A phenylalanine, set in a loop between a methionine and a histidine, marks the binding site on the target, bacterial glycerol-3-phosphate cytidyltransferase. Around it lie nonpolar side chains, a helix bearing glutamates, and the helical tail of the chain. The binder is a 90-residue helical miniprotein. All structures and binding effects here are predicted by computation, and none has been measured.

Target sequence: MKKYRVGYTTGVFDMFHVGHLNILRKAKEQCDYLIVGVSTDELVREYKNKTPIIPFEERSEIVRSIDCVDKVIPQVNRDKYEAWKELKFDVMFVGDDWKGKPLFMKVEDDFRKVGVEVVYFPYTKDTSSTILREKLSVL

Starting binder: NNNKESLEPGETVEEWTRRVQRIAQKIVSLQAQVLLSPAKTEEAIKQIKKEYRKAIKAMKKAPLKDPRTFVLLLADGSKGLADALERYNQ

The two are predicted to dock like this:
């Protein structure tokens, strides 16, 4: 039995690369069942003003094919609490580039009330992930 | 004459795997063009989209999750590109 029963993480996963795989593997090391929310094209356009290079259906199929990923769902909005109400996960995994940001400070507060932990990964320490995210995400 | 589709008629799992591997390798090569050749970026992105569609089509008609698959080759290739860029910019 791993530390958590059900884990949740989200991402765009556009033009899949080793940084994406590392985060998913690290998440699965800590939970028995990993749910991944893949952002829809509409959601990304709404909050980033960008259209992903690879359409949602294909990005979802890529993530679904990974052995450490147990379930893929569409992420249609940024409301992490509503996602929890539907999915009932025990932990949310987040890249540490979000730690301390107002959005995730609120998420931490909301989840504390319901016994859900937020775990930050050292995403910014992975030089390969940083280079790939900066260079490929501009596309 | 029996290897015309996606586990195509007569195509073995090994042949399907090699075909998917070649698609992944081409995508990594196109990503290298995007990273290293700004003038070729738009065309490379068009080809990346086309190769992704080919890969997804092949994956839907073939064995389930396979550790030798498209995703692992993309991850390995992207790490190689990132490592190369890191050395180049030093």
């Amino acid at each position: 039995m791993k530390k958590y029963r059900v884990g949740y993480t989200t991402g765009v996963f556009d033009m899949f690369h080793v940084g994406h795989l590392n985060i998913l593997r690290k998440a699965k090391e800590q939970c028995d069942y990993l749910i991944v929310g893949v952002s829809t094209d509409e959601l990304v356009r709404e909050y980033k003003n960008k259209t992903p290079i690879i359409p949602f259906e294909e990005r979802s199929e890529i993530v679904r094919s990974i052995d450490c990923v147990d379930k893929v769902i569409p992420q249609v909005n940024r409301d992490k609490y509503e996602a929890w109400k539907e999915l009932k996960f025990d932990v949310m995994f987040v890249g540490d580039d979000w730690k301390g940001k107002p959005l995730f400070m609120k998420v931490e507060d909301d989840f504390r009330k319901v016994g859900v932990e937020v775990v930050y990964f050292p995403y910014t320490k992975d030089t390969s992930s940083t280079i790939l995210r900066e260079k490929l995400s501009v596309l | 004459n029996n290897n015309k589709e996606s586990l195509e008629p007569g195509e073995t799992v090994e042949e399907w795997t090699r075909r998917v591997q070649r698609i992944a390798q081409k995508i990594v090569s196109l990503q290298a063009q995007v990273l290293l050749s700004p003038a070729k970026t738009e065309e490379a992105i068009k080809q990346i989209k086309k190769e992704y569609r080919k890969a997804i089509k092949a994956m839907k008609k073939a064995p389930l999750k396979d550790p030798r698959t498209f995703v692992l080759l993309l991850a390995d290739g992207s790490k190689g590109l990132a490592d190369a860029l890191e050395r180049y910019n030093q």

At the start, the binder's third helix lies against target Met15, Phe16, Ile53, Ile54 and Ile62. Its fourth helix runs past target Val18 toward Ser128, and its second reaches target Lys135, Leu136 and Leu139. Each step mutates the incumbent, the best binder so far, and is compared with it.

Step 1 is K79L/E86K, in the fourth helix, where binder Lys79 rests on target Val18 and Glu86 on target Thr127. The pair is predicted to weaken binding greatly and is dropped. Leu79 still meets Val18, but Lys86 only grazes target Ser128. Binder Asp83 gains a hydrogen bond to Ser128, while Ala75 and Ala82 lose target Leu21 and Leu132. The helix may sit less snugly, though neither mutation can be singled out.

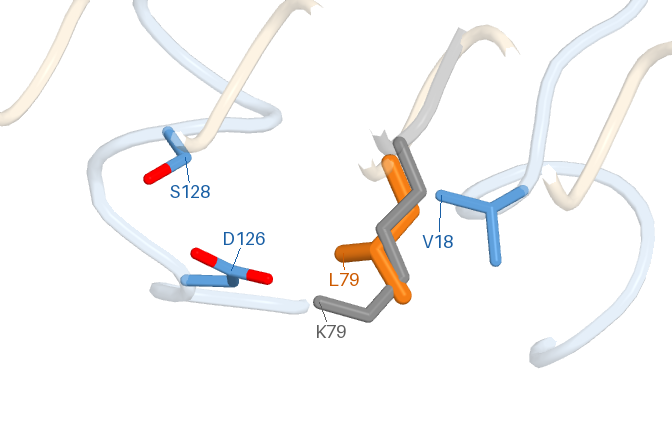
K79L, with the old side chain in gray, the new one in orange, and target Val18, Asp126 and Ser128 in blue. These views use one predicted model apiece and draw its polar contacts as dashes; the discussion ignores those that don't recur across predictions.

Step 2, Q33A, shortens a second-helix glutamine that has no lasting contact with the target. Predicted binding weakens, so Gln33 stays. The alanine makes no steady contact either, and the interface offers no explanation.

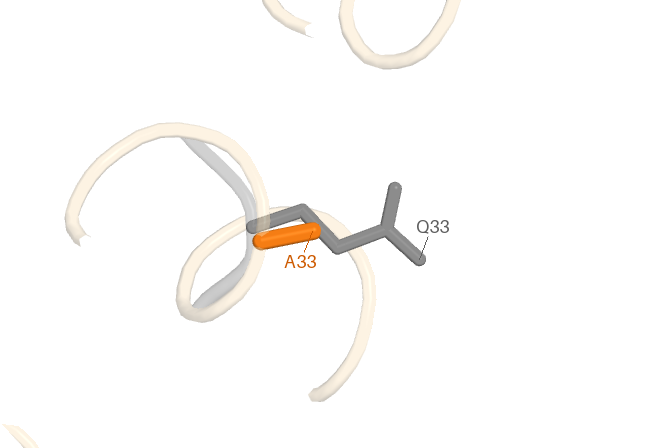
Q33A, with no target residue near enough to draw.

In step 3, I45M replaces a third-helix isoleucine lying against target Ile53 and Leu139. This is predicted to weaken binding, and the incumbent stands. Met45 keeps Ile53 and trades Leu139 for target Met15. A flexible, unbranched chain may fill this nonpolar spot less well than the stiffer isoleucine.

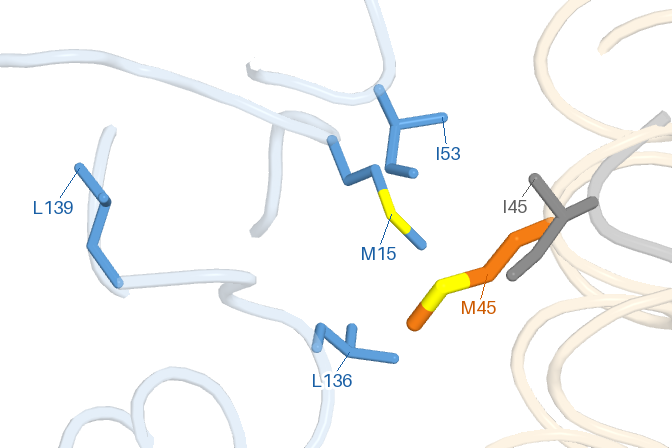
I45M among target Met15, Ile53, Leu136 and Leu139.

Step 4 makes W16R in the second helix, where the tryptophan has no regular partner on the target. The mutation is predicted to strengthen binding and is carried forward. Arg16 has no such partner either, and binder Ile45 loses touch with target Leu139, so the contacts do not account for the gain.

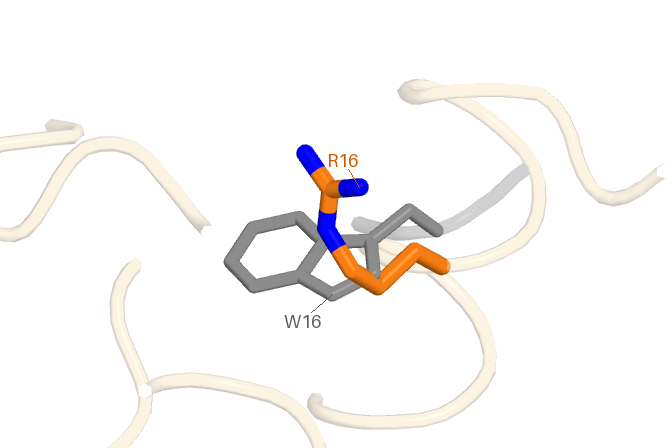
W16R, with no target residue in drawing range.

Step 5 is Q31L, at a second-helix glutamine that leans on target Leu136. Binding is predicted to strengthen, and this variant becomes the incumbent. Leu31 keeps the contact, and binder Val34 and Ile45 pick up target Leu139, although Ser78 loses target Leu132. Leucine probably suits this greasy patch better than an amide, which gives up hydrogen bonds to water when buried.

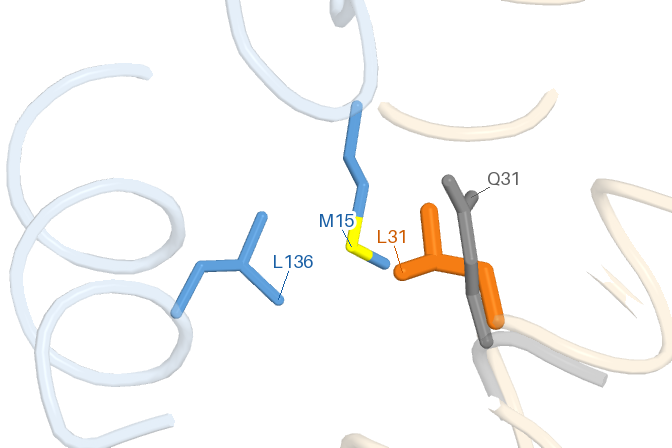
Q31L beside target Met15 and Leu136.

Step 6 combines R53M/N89Q. Binder Arg53, in the third helix, just brushes target Glu58, and Asn89, near the chain's end, has no steady contact. The prediction is for much weaker binding, and both mutations are discarded. The variant cannot be placed reliably on the target. Losing a positive charge near Glu58 could matter, but the two changes are not separated.

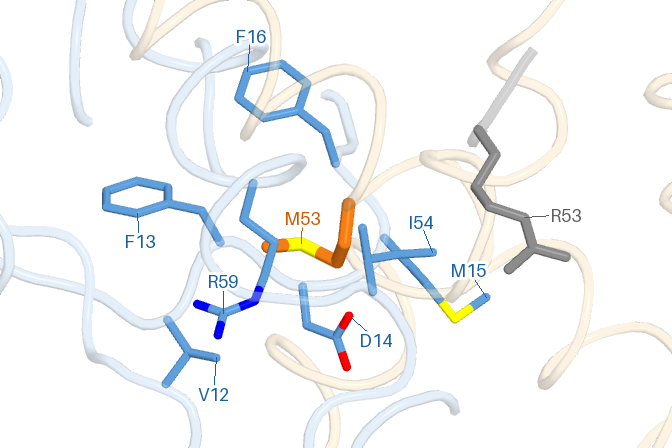
R53M, with the variant overlaid on the earlier pose, near target Asp14, Met15, Phe16, Ile54 and Arg59.

Step 7, Y52F, removes the hydroxyl from a third-helix tyrosine that hydrogen-bonds to the backbone of target Phe16 and lies against Ile54 and Ile62. Predicted binding weakens sharply, so Tyr52 remains. No dependable arrangement of the complex emerges. Since phenylalanine keeps the ring, the hydroxyl's bond to the backbone likely anchors this pose.

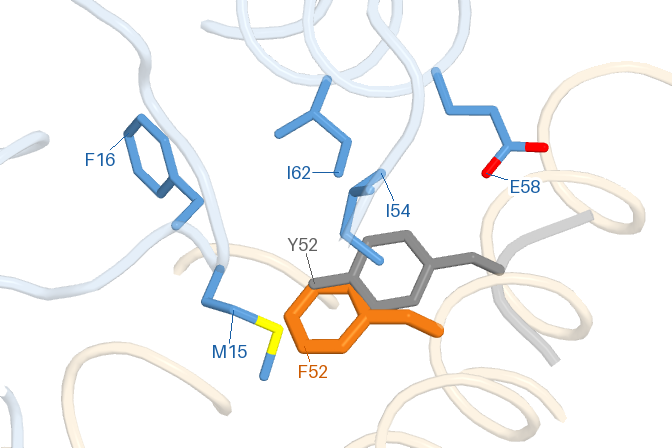
Y52F with target Met15, Phe16, Ile54, Glu58 and Ile62.

Step 8 pairs S29T/E86L. Binder Ser29, in the second helix, has no steady contact, while Glu86 now lies along target Thr127 and Ile131. Predicted binding is about the same, and the incumbent is retained. Thr29 stays off the interface, and Leu86 touches the same residues as the glutamate. That contact seems to need the side chain's carbons more than its negative charge.

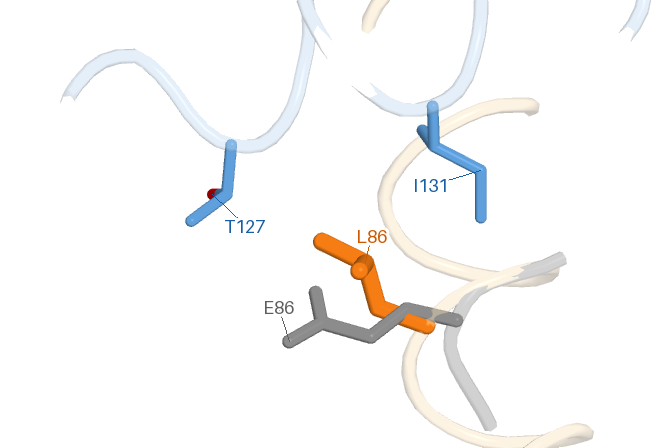
E86L against target Thr127 and Ile131.

Step 9 is K49L/S78F. Binder Lys49, in the third helix, rests on target Ile53. Ser78, in the fourth, touches target His17 and hydrogen-bonds to the backbone of Val18. Together the mutations are predicted to weaken binding severely, and neither is kept. The model finds no trustworthy fit. Phenylalanine has no hydroxyl and may crowd the target's loop, but the loss of the lysine could also be responsible.

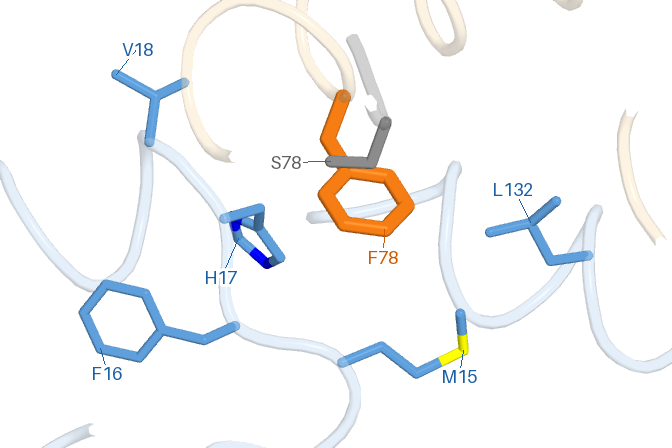
S78F near target Met15, Phe16, His17, Val18 and Leu132.

Step 10 takes S29T alone, at the serine that stays clear of the target. It leaves predicted binding essentially unchanged and is not adopted. Thr29 again finds no partner. This suggests that E86L was also roughly neutral in step 8, with no gain and loss cancelling out.

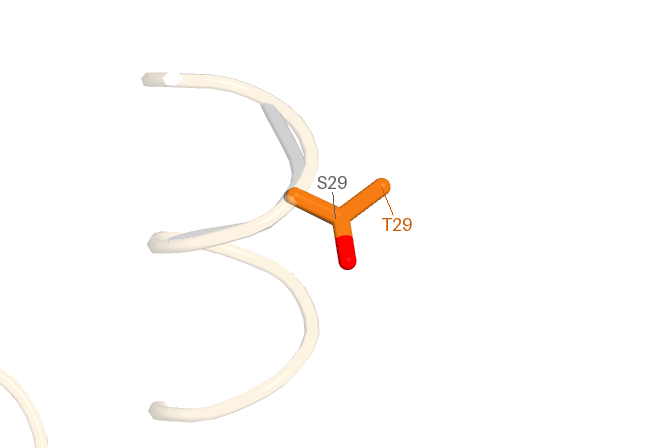
S29T, with no target residue close enough to show.

In step 11, R87K swaps a fourth-helix arginine that has no consistent target contact. Binding is predicted to hold about level, so the incumbent stays. Lys87 preserves the charge and remains off the interface, which probably explains the indifference.

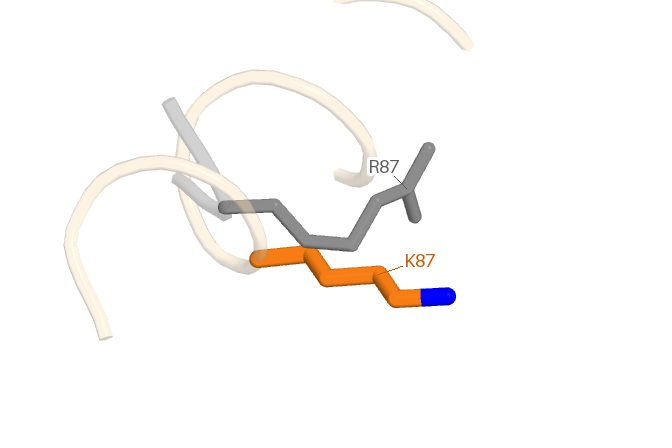
R87K, with no target residue drawn nearby.

Step 12, D83S, changes a fourth-helix aspartate that only skims target Ser128. There is little predicted effect on binding, and Asp83 is kept. The serine makes no steady contact, and binder Leu31 slips off target Leu136. In this pose the aspartate appears to contribute little.

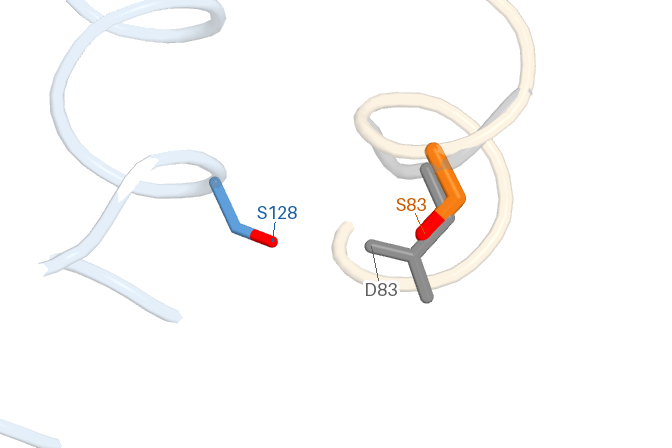
D83S near target Ser128.

Step 13 makes I56Y in the third helix, where the isoleucine nestles against target Glu58, Glu61 and Ile62. A large weakening of binding is predicted, and the mutation is set aside. The binder's position becomes uncertain. The tyrosine ring is plausibly too big for a spot where two helices meet closely.

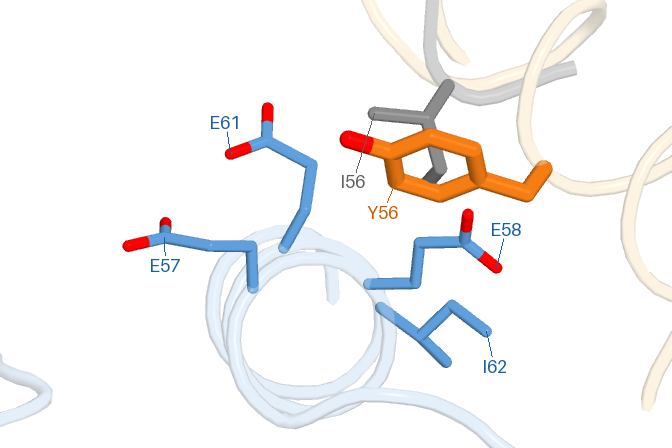
I56Y facing target Glu57, Glu58, Glu61 and Ile62.

Step 14 is K49I, at the lysine that lies on target Ile53. It is predicted to weaken binding drastically, so Lys49 stays. As in step 9, no credible placement is found, which suggests that losing the lysine could have been enough there too. Its reach or charge may matter in a way the branched nonpolar residues cannot match, though the contact with Ile53 does not show how.

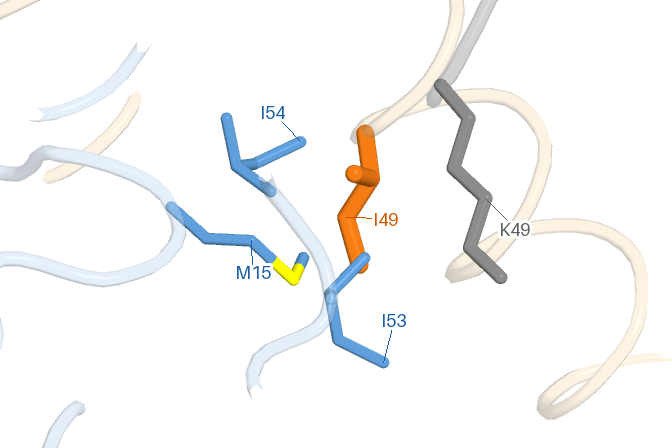
K49I, with the variant overlaid on the earlier pose, beside target Met15, Ile53 and Ile54.

Step 15 joins S6G/P38S, in the first and second helices, and neither old residue has a steady target contact. The pair is predicted to strengthen binding and enters the incumbent. The binder shifts on the target, with Gly6 passing lightly by target Glu61 and Arg64, and Ser38 settling on target Lys135. Binder Arg16, from step 4, now forms a salt bridge with Glu61 and a hydrogen bond with target Ser65, and binder Arg19 also pairs with Glu61. Meanwhile, binder Leu35 loses target Leu136, and Ile45 leaves Ile53 and Leu139. The new charge pairs may explain the gain. Both mutations could loosen the backbone and permit the shift, but neither is tested alone.

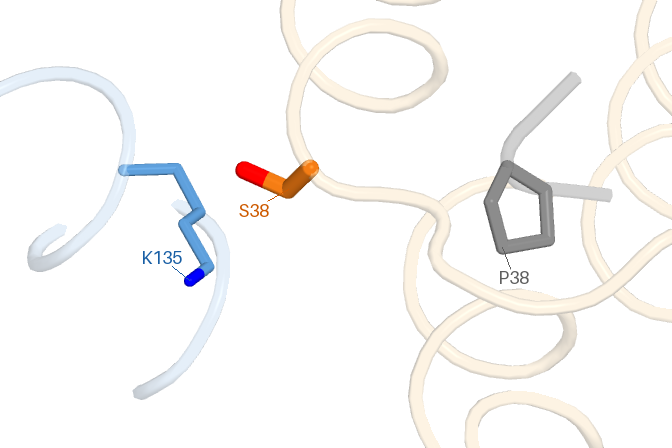
P38S beside target Lys135, with the old binder overlaid on the new pose.

Step 16 is S78M/D83T. Binder Ser78 still touches target His17 and bonds to the Val18 backbone, and Asp83 now hydrogen-bonds to target Ser128. Predicted binding is weaker, and the incumbent holds. Met78 spreads over target Met15, His17 and Leu132 but loses the backbone bond, while Thr83 makes only glancing contact with Ser128. Binder Leu31 gains target Leu132 and Leu74 gains Ile62, whereas Ile27 loses Ile62, Leu31 loses Met15 and Val34 loses Lys135. The new packing apparently fails to repay the lost hydrogen bonds, though the cost cannot be divided between the mutations.

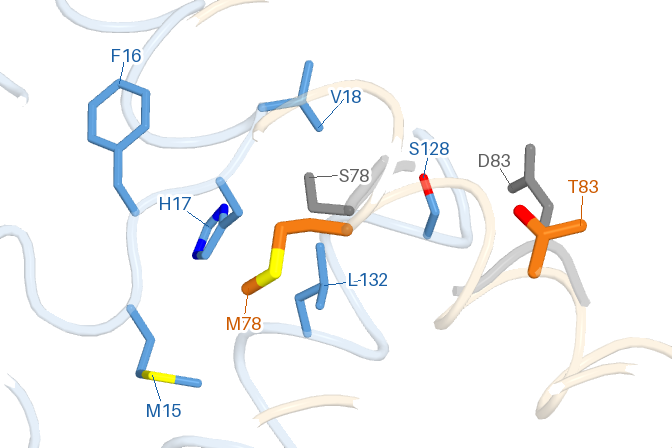
S78M/D83T with target Met15, Phe16, His17, Val18, Ser128 and Leu132.

The best design overall comes from step 15 and carries S6G/W16R/Q31L/P38S. It is predicted to bind far more strongly than the starting binder, with a confidently modelled interface.

Final binder: NNNKEGLEPGETVEERTRRVQRIAQKIVSLLAQVLLSSAKTEEAIKQIKKEYRKAIKAMKKAPLKDPRTFVLLLADGSKGLADALERYNQ

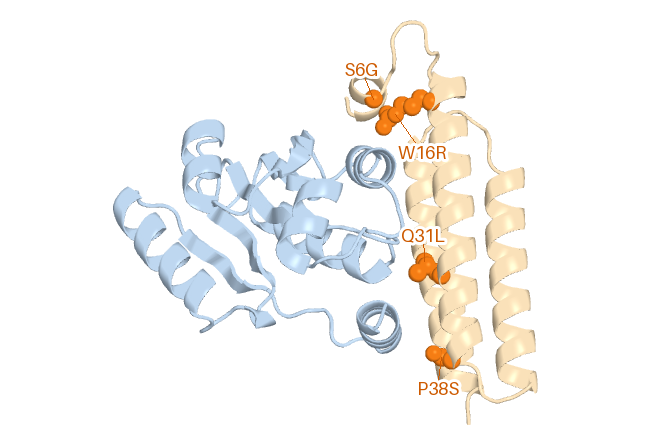
The final complex, with the target in pale blue, the binder in pale orange, and side chains that differ from the start as orange spheres.

For this target, the predictions favor a nonpolar center with charged and hydrogen-bonding partners around it, supplied in the final pose by the binder's second and fourth helices. Binder Ile23, Ile27, Leu30, Val71 and Leu74 cover the patch formed by target Met15, Phe16, Ile54, Ile62 and Ile66. Binder Leu31, Val34 and Leu35 extend the packing to target Lys135, Leu136 and Leu139, with leucine preferred to glutamine at 31. The target's acidic helix suits positive side chains: binder Arg16 and Arg19 pair with Glu61, and Arg22 and Lys26 with Glu58.

Along the fourth helix, the favored design keeps a small hydrogen-bonding serine at 78 for the backbone of target Val18, and an aspartate at 83 for target Ser128. Binder Ala75 and Lys79 lie on Val18, and Ala82 and Glu86 on target Ile131 and its neighbors. Bulky residues at 78, and leucine at 79 with lysine at 86, look best avoided, although all were tried only in pairs.

Where the third helix occupies the site, as in the earlier pose, the predictions favor isoleucine at 45 and 56, lysine at 49, and a tyrosine at 52 whose hydroxyl reaches the backbone of target Phe16. In either pose they argue against giving up a hydrogen bond to the backbone of the target's Phe16 to Val18 stretch for a greasier side chain.